# A nanobody against a STAS/SEC14 domain-containing protein

The target is a STAS/SEC14 domain-containing protein from Alteromonadales.

Target sequence: MNAHGDFSLLWDGDLLIVKTFGPFNEIGLKITISKIRESILRKDLKSWRKMEVWDEETLGSPDVVSTGEAVAKWYKDNGCYASAIIVCNSLQEQLVDNIISNNTKSFRNQEAAMNWLNLQNT

Starting nanobody, numbered sequentially along the chain: QVQLQESGGGSVQPGGSLTLSCAASGYGYDRIIAGWFRQAPGKENEGVAAIAIAKGTTTYADSVKGRFTISRDNAKDTVYLRMNSLKPEDTAIYYCASIFRSRVTGKLSLYWGQGTQVTVSS

Structure prediction before any mutation:
């Protein structure tokens, strides 16, 4: 198999938790996106929120950067009202906070991300 | 096609200062985010600083806060890293990284420079 990159995915109520392990090649990224989309559609929630945990190499692949904006738009169009991304470095932080989407914010740890997500729901 | 050219590396004694530059060249793109990474012998690549080009918002690794300053000169399409109070631990190859948006396709792309050596020793 030539797919590179890995992920895990878990639902906790209305919260989708995705962990990514880069680097991704084109095949690996397509598979990852397809499986996440399938999970979202099968869950069939009108409104939900997301936490992503990135490793250092998640953005090391040009394909992730080139498709990330479109993927974030798809999530928003399909019911994601808040997205927290736990980042490892300053470039990831800037990409998330300035480019990805207005319902998405970066964090350096999971506790801060959960605290923020809980405020979006109240 | 986009190219990044780093310059400004060299050798200094502890406590010294250096300024690195990263000039972008090419057509049909907008530079959106720029950052600096470093890799010391035997260590993992570390994201040091990043800047959102339009807004000027900056982010830093904890290891360099208060000592390093990232800035940009949009007229010259150049990003700078001013490094003060240098320590032997700052010895590394420093890489410029930048995220560009194509004016033709609207897609984001990540580009890296070739690296410039910084050596801090007595």
């Amino acid at each position: 198999m030539n797919a590179h990159g890995d992920f895990s995915l878990l639902w906790d109520g209305d919260l989708l938790i995705v962990k990514t392990f880069g680097p991704f090649n084109e095949i690996g990224l397509k598979i990852t996106i397809s499986k996440i989309r399938e999970s979202i559609l099968r869950k069939d929630l009108k409104s939900w929120r997301k936490m992503e945990v990135w490793d250092e190499e998640t953005l090391g692949s040009p394909d992730v950067v080139s498709t990330g904006e479109a993927v974030a738009k798809w999530y928003k169009d399909n019911g994601c009202y808040a997205s927290a991304i736990i980042v490892c470095n300053s470039l990831q932080e800037q990409l998330v906070d300035n480019i990805i989407s207005n319902n998405t914010k970066s964090f350096r740890n999971q506790e801060a991300a959960m605290n923020w997500l809980n405020l979006q729901n109240t | 096609q986009v190219q990044l050219q780093e310059s400004g590396g060299g050798s200094v004694q502890p406590g010294g200062s250096l300024t690195l530059s990263c000039a972008a060249s090419g057509y049909g793109y907008d530079r959106i985010i720029a950052g600096w990474f470093r890799q010391a012998p035997g260590k993992e690549n570390e994201g040091v600083a990043a800047i959102a080009i339009a807004k000027g918002t900056t982010t830093y690794a904890d290891s360099v806060k208060g000592r390093f300053t990232i800035s940009r000169d949009n007229a010259k399409d150049t990003v700078y890293l001013r490094m003060n109070s240098l320590k032997p631990e700052d010895t590394a190859i420093y890489y410029c990284a930048s995220i560009f948006r194509s004016r033709v396709t609207g897609k984001l792309s990540l580009y890296w420079g070739q690296g410039t050596q910084v050596t801090v020793s007595s």

All the structures and binding effects here come from computation rather than measurement.

## CDR2 and CDR3

If you make A54→D + T57→S in the starting nanobody, our first reference, predicted binding stays put. Position 54 has no steady contact as either residue. S57 keeps threonine's backbone hydrogen bond to target Q94 and adds a side-chain bond, while binder K55 picks up target N98. Binder A50, however, loses its backbone bond to Q94, so gains and losses may cancel. The reference stays.

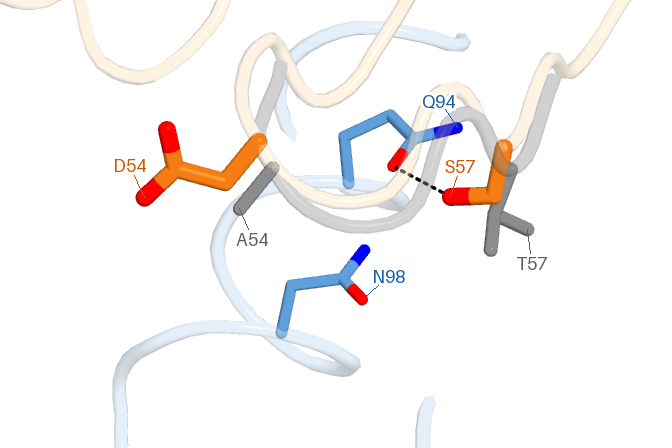
T57→S + A54→D with target Q94 and N98, showing old side chains in gray, new ones in orange and target residues in blue. Only one of the repeated predictions is pictured each time, with dashes for its possible hydrogen bonds; the text goes by what most predictions agree on, which may be fewer bonds.

With S109→A, computed binding is essentially unchanged from the reference. In CDR3, the serine only grazes target V65, and the alanine grazes target P62 instead. The hydroxyl seems to contribute little, and the mutation is not kept.

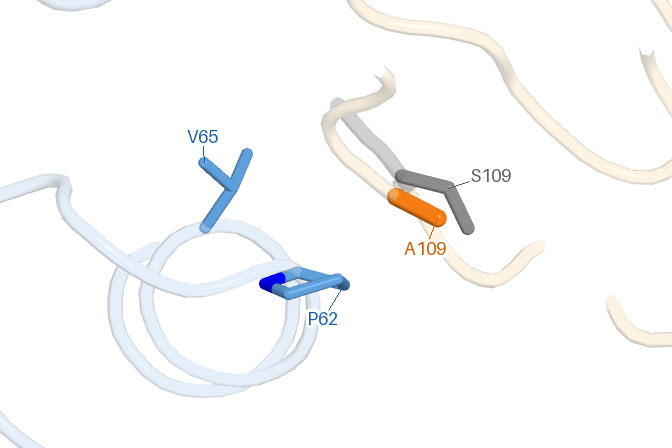
S109→A with target P62 and V65.

A97→K + L110→P is predicted to weaken binding greatly, and the candidate cannot be placed reliably on the target. Binder A97 lies just within reach of target L91, and binder L110 rests against target V65. Lysine brings a long, charged chain to a hydrophobic spot, while proline shortens the side chain and constrains the backbone. Either could be responsible.

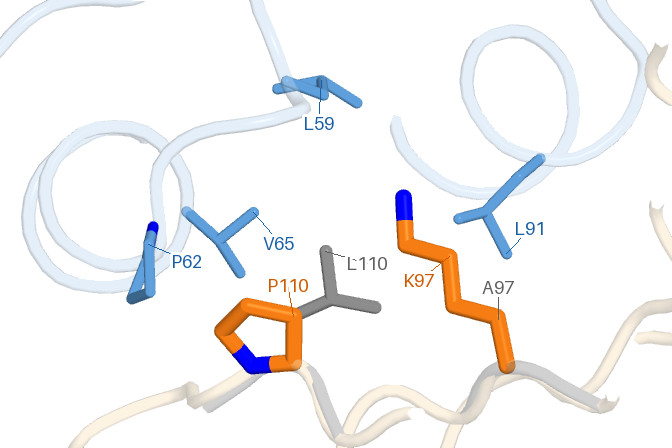
L110→P + A97→K laid onto the reference pose, with target L59, P62, V65 and L91.

## CDR1 and the target's L91–I99 helix

According to the prediction, the I32→V + S109→A candidate binds better than the reference. V32 leans on target I99 just as the isoleucine did, and A109 has no steady contact. Since S109→A alone was neutral, the valine is the likelier cause. The contacts don't show why, though a smaller branched side chain may fit more easily. Both mutations carry forward into the new reference.

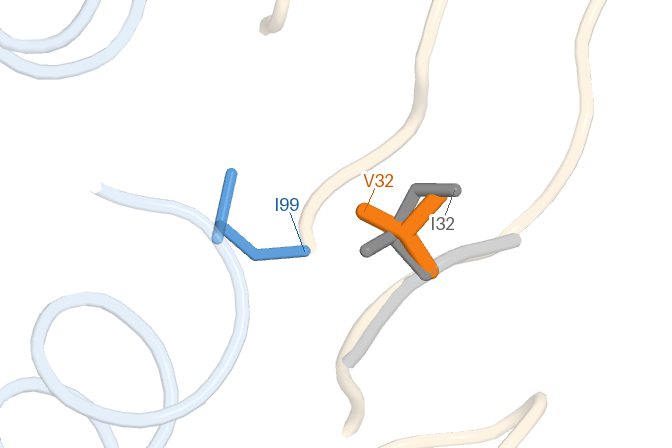
I32→V with target I99.

Following G35→K, the nanobody is expected to bind far more weakly, and no reliable binding mode emerges. Binder G35 just brushes target L91. Glycine probably leaves room for that leucine, whereas lysine would crowd it and put a charge in nonpolar surroundings.

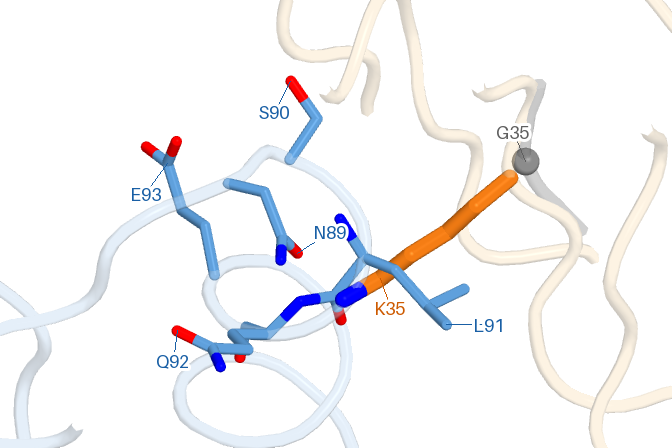
G35→K laid onto the reference pose, with target N89 through E93.

If you make A34→V + L110→D, predicted binding goes down. Position 34 touches target L91 only lightly with either side chain. D110 gives up leucine's contact with target V65 and hydrogen-bonds to the backbone and side chain of target S90, with the nanobody in a different pose. Those bonds may be a poor substitute for hydrophobic contact, but the valine's share cannot be separated out.

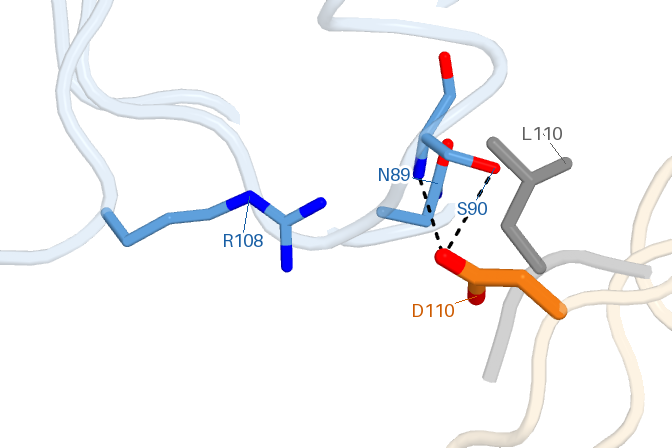
L110→D with the reference binder laid onto the new pose, beside target N89, S90 and R108.

With I33→V + T58→V, computed binding deteriorates sharply, leaving no trustworthy pose. Binder I33 nestles among target L91, Q94, L95 and I99, so even a missing methyl group could loosen the fit. Binder T58 is only marginally in touch with Q94, but it loses its hydroxyl in the same candidate, so the blame stays open.

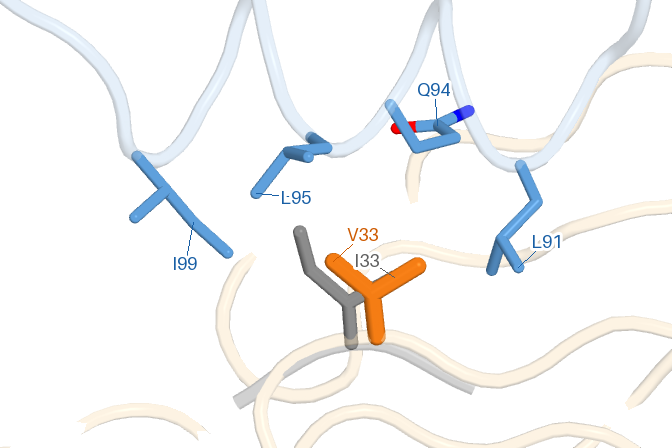
I33→V with target L91, Q94, L95 and I99.

## The rim of the interface

A109→S is predicted to leave binding about the same, and the reference keeps its alanine. Neither residue engages the target steadily. This reversion isolates I32→V, supporting it as the source of the earlier gain.

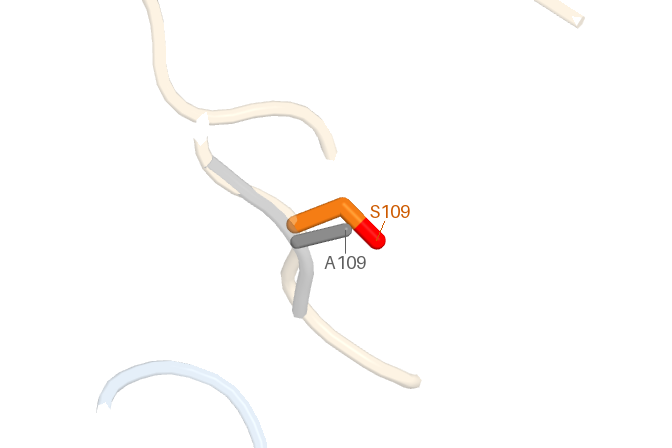
A109→S, with no target residue close enough to be drawn.

According to the prediction, the R31→M + T57→S candidate binds much like the reference. Position 31 in CDR1 has no stable contact, charged or not. In this reference, T57 bonds to target Q94 through both backbone and side chain, and serine retains only the backbone bond. Binder A50 also loses its backbone bond to Q94, and binder L110 its contact with target V65. These losses have little apparent cost, which the contacts leave unexplained. Neither mutation is kept.

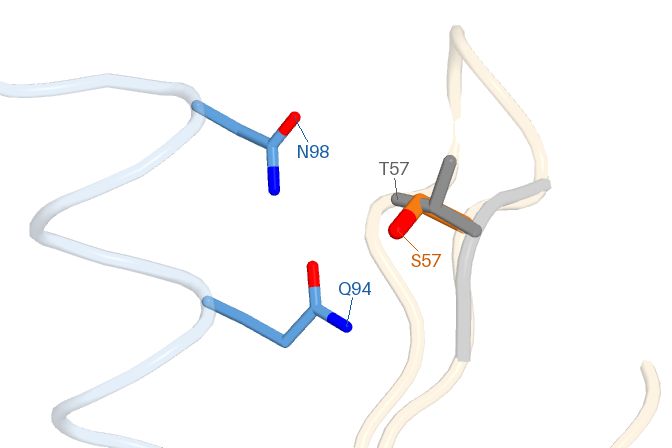
T57→S with target Q94 and N98.

## CDR3 and the V65–E69 helix

Following R101→L + L110→D, the nanobody is expected to bind far more weakly and has no dependable pose. Leucine cannot replace the salt bridge from binder R101 to target E69, and aspartate puts a charge where L110 met target V65. The drop is larger than with the earlier L110→D pair, hinting that the salt bridge matters, though neither candidate isolates it.

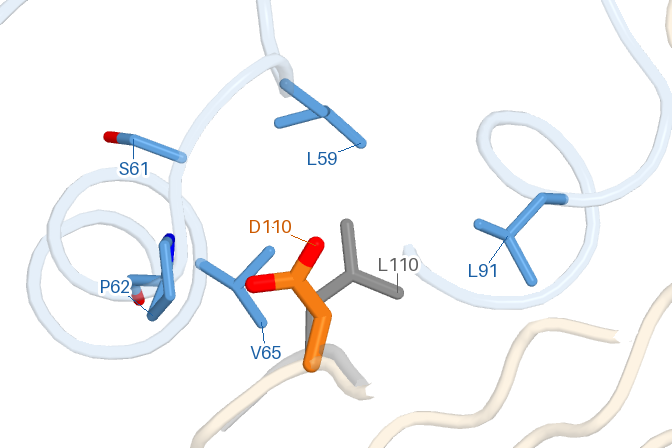
L110→D laid onto the reference pose, with target L59, S61, P62, V65 and L91.

If you make T59→Y + L110→W, predicted binding drops steeply, and the arrangement of the complex becomes uncertain. In CDR2, T59 lies against target E93 and hydrogen-bonds to target Q94, and tyrosine would hold its hydroxyl much farther out. Tryptophan keeps position 110 hydrophobic beside target V65 but is far bulkier. Either ring could plausibly obstruct the fit.

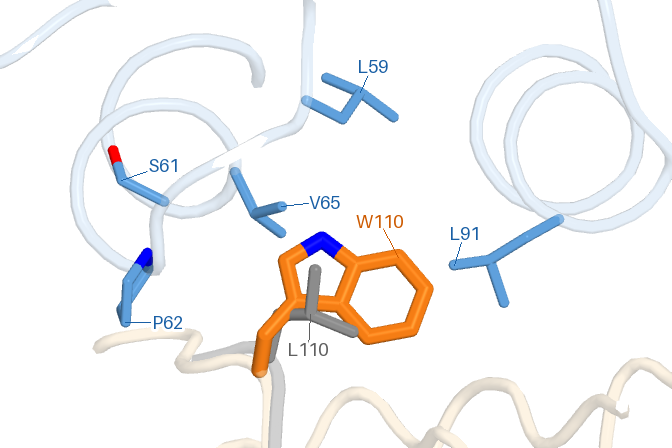
L110→W laid onto the reference pose, with target L59, S61, P62, V65 and L91.

With I33→L + L110→S, computed binding is far worse, again without a credible pose. Leucine has isoleucine's volume but branches differently, which may not suit the surface formed by target L91, Q94, L95 and I99. Serine offers target V65 little nonpolar surface. Both positions have now changed in several weaker candidates, but never alone.

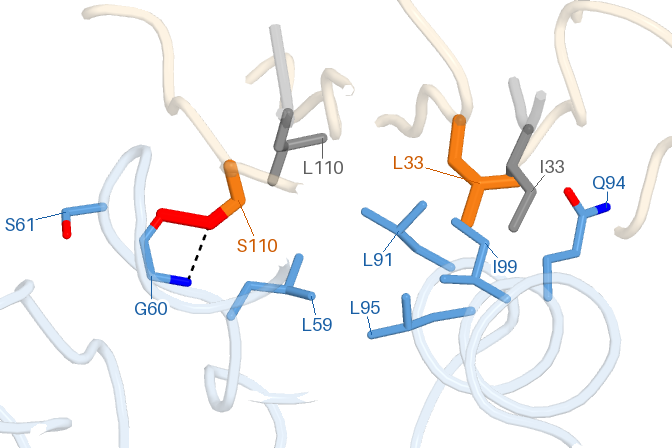
I33→L + L110→S with target L59, G60, S61, L91, Q94, L95 and I99.

L108→F is predicted to weaken binding greatly, and the candidate finds no convincing placement. Binder L108 sits against target V65 and E69. Phenylalanine is also hydrophobic, so this single mutation suggests that shape matters, with a broad, rigid ring fitting poorly where leucine lies.

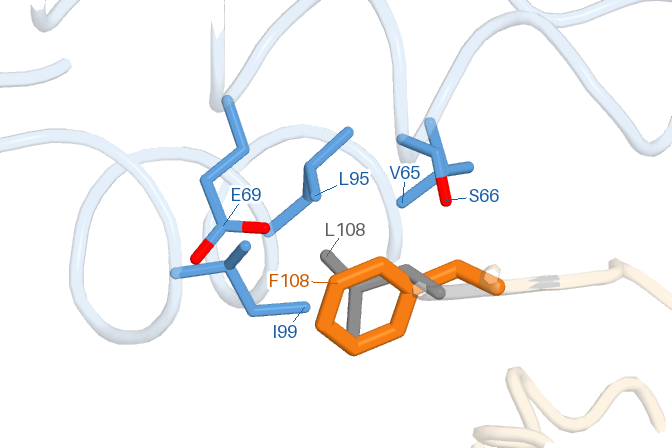
L108→F with target V65, S66, E69, L95 and I99.

According to the prediction, the L108→R candidate binds far worse than the reference. Locally it looks attractive: arginine forms a salt bridge with target E69, lies along target E69 and I99, and makes a backbone hydrogen bond to target S66, while binder A109 reaches target P62. But the V65 contact at position 108 disappears. Over in CDR2, A50 and T59 lose their hydrogen bonds to target Q94, and A52 loses target N98. Accommodating the long side chain probably shifts the nanobody at the expense of CDR2.

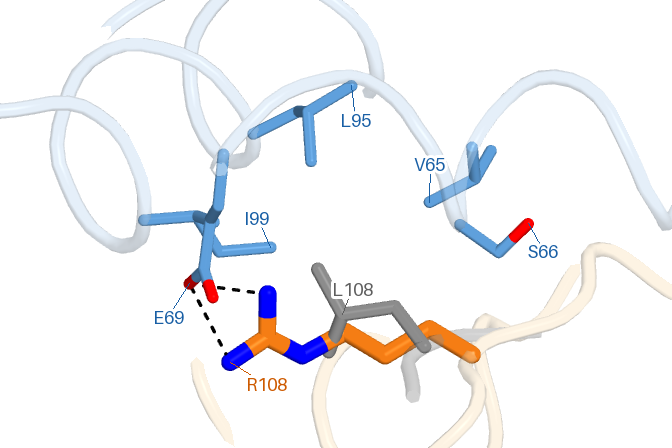
L108→R with target V65, S66, E69, L95 and I99.

## CDR2 and the surface around Q94

Following G35→L + I51→S, the nanobody is expected to bind far more weakly, with no well-defined pose. Binder G35 and I51 only skim target L91 and Q94, respectively. Leucine may crowd position 35 as lysine seemed to, while serine at 51 could remove hydrophobic support beneath CDR2. Their effects cannot be told apart.

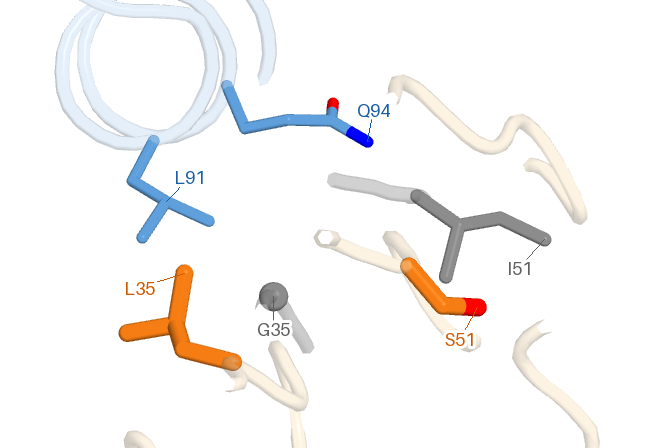
G35→L + I51→S with target L91 and Q94.

If you make T58→G, predicted binding goes up a great deal. Position 58 itself still only brushes target Q94, and the gains belong to its neighbors. Binder A50 now meets target L91, and binder T59 adds a backbone hydrogen bond to target S90 and a hydrogen bond to target E93. Glycine's backbone freedom probably lets this stretch settle more closely against the helix. This candidate becomes the reference.

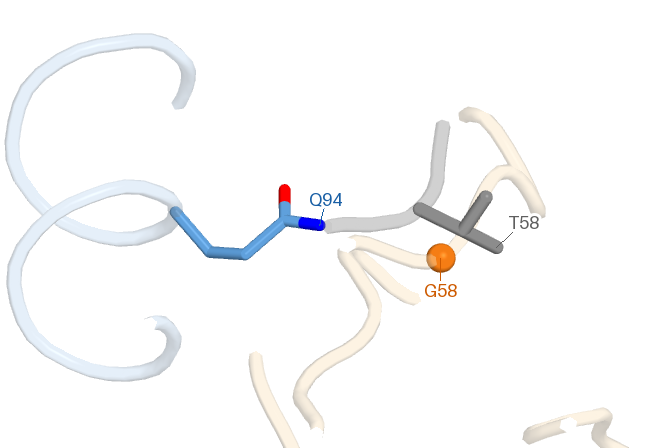
T58→G with target Q94.

With A52→P, computed binding deteriorates. Binder A52 rests on target N98, and proline keeps that contact while adding target Q94, so the contacts don't explain the loss. Proline's restricted backbone and missing amide hydrogen may strain CDR2. Alanine stays.

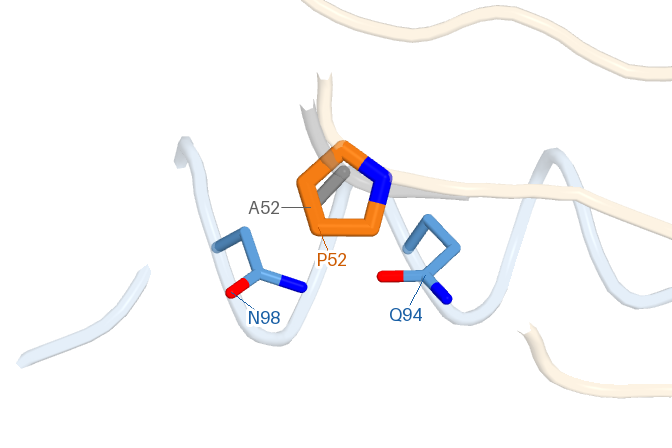
A52→P with target Q94 and N98.

## Binder position 108

L108→T is predicted to weaken binding greatly. In the current reference, the leucine spans target V65, E69 and I99. Threonine trades that packing for hydrogen bonds to target E69 and the backbone of target S66. Farther away, binder I33 and A50 lose target L91, and binder T59 loses its backbone bond to target S90. Taken with phenylalanine and arginine, this suggests that leucine's particular size and shape help seat the whole interface.

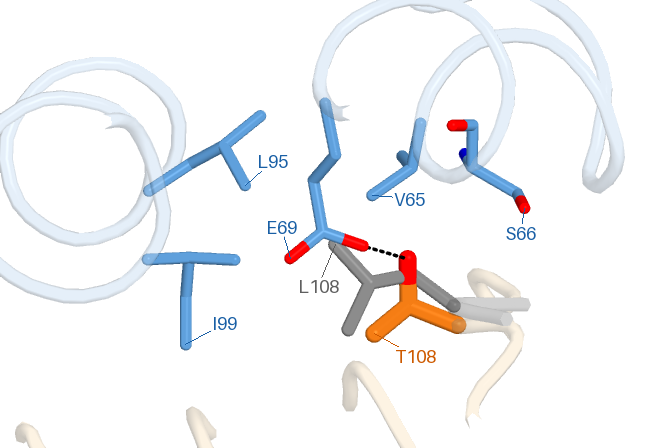
L108→T with target V65, S66, E69, L95 and I99.

## The complex as a whole

The best design carries I32→V + T58→G + S109→A. It is predicted to bind far better than the starting nanobody, with moderate confidence in the modelled interface.

Final sequence: QVQLQESGGGSVQPGGSLTLSCAASGYGYDRVIAGWFRQAPGKENEGVAAIAIAKGTGTYADSVKGRFTISRDNAKDTVYLRMNSLKPEDTAIYYCASIFRSRVTGKLALYWGQGTQVTVSS

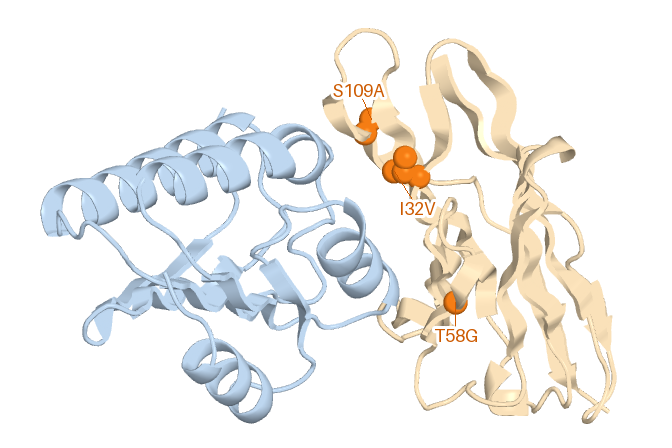
The final complex, with the target in pale blue, the binder in pale orange and the side chains that differ from the start as orange spheres.

## What this target wants

The predictions favor closely fitted aliphatic side chains against the target's V65, L91, L95 and I99. On the binder, that means isoleucine at 33, valine rather than isoleucine at 32, and leucine at 108. Binder I99 and L110 complete the cover over V65, and framework F37 meets target N89 and L91. The evidence is direct at 32 and 108, comes only from paired mutations at 33 and 110, and is purely structural for binder F37 and I99.

Around that core, they favor polar partners for target S90, E93 and Q94, supplied by binder T59 and the backbones of A50, T57 and Y60. Glycine at binder 58 appears to help this network form. Binder R101 complements target E69, while binder positions 31, 54 and 109 seem tolerant of the substitutions tried, as does 57 of serine.

The predictions argue against bulk at binder G35, proline at 52, and aromatic, charged or small polar replacements for L108. A new hydrogen bond or salt bridge is a poor bargain here when it comes with lost hydrophobic packing and loosens CDR2's hold on the Q94 helix.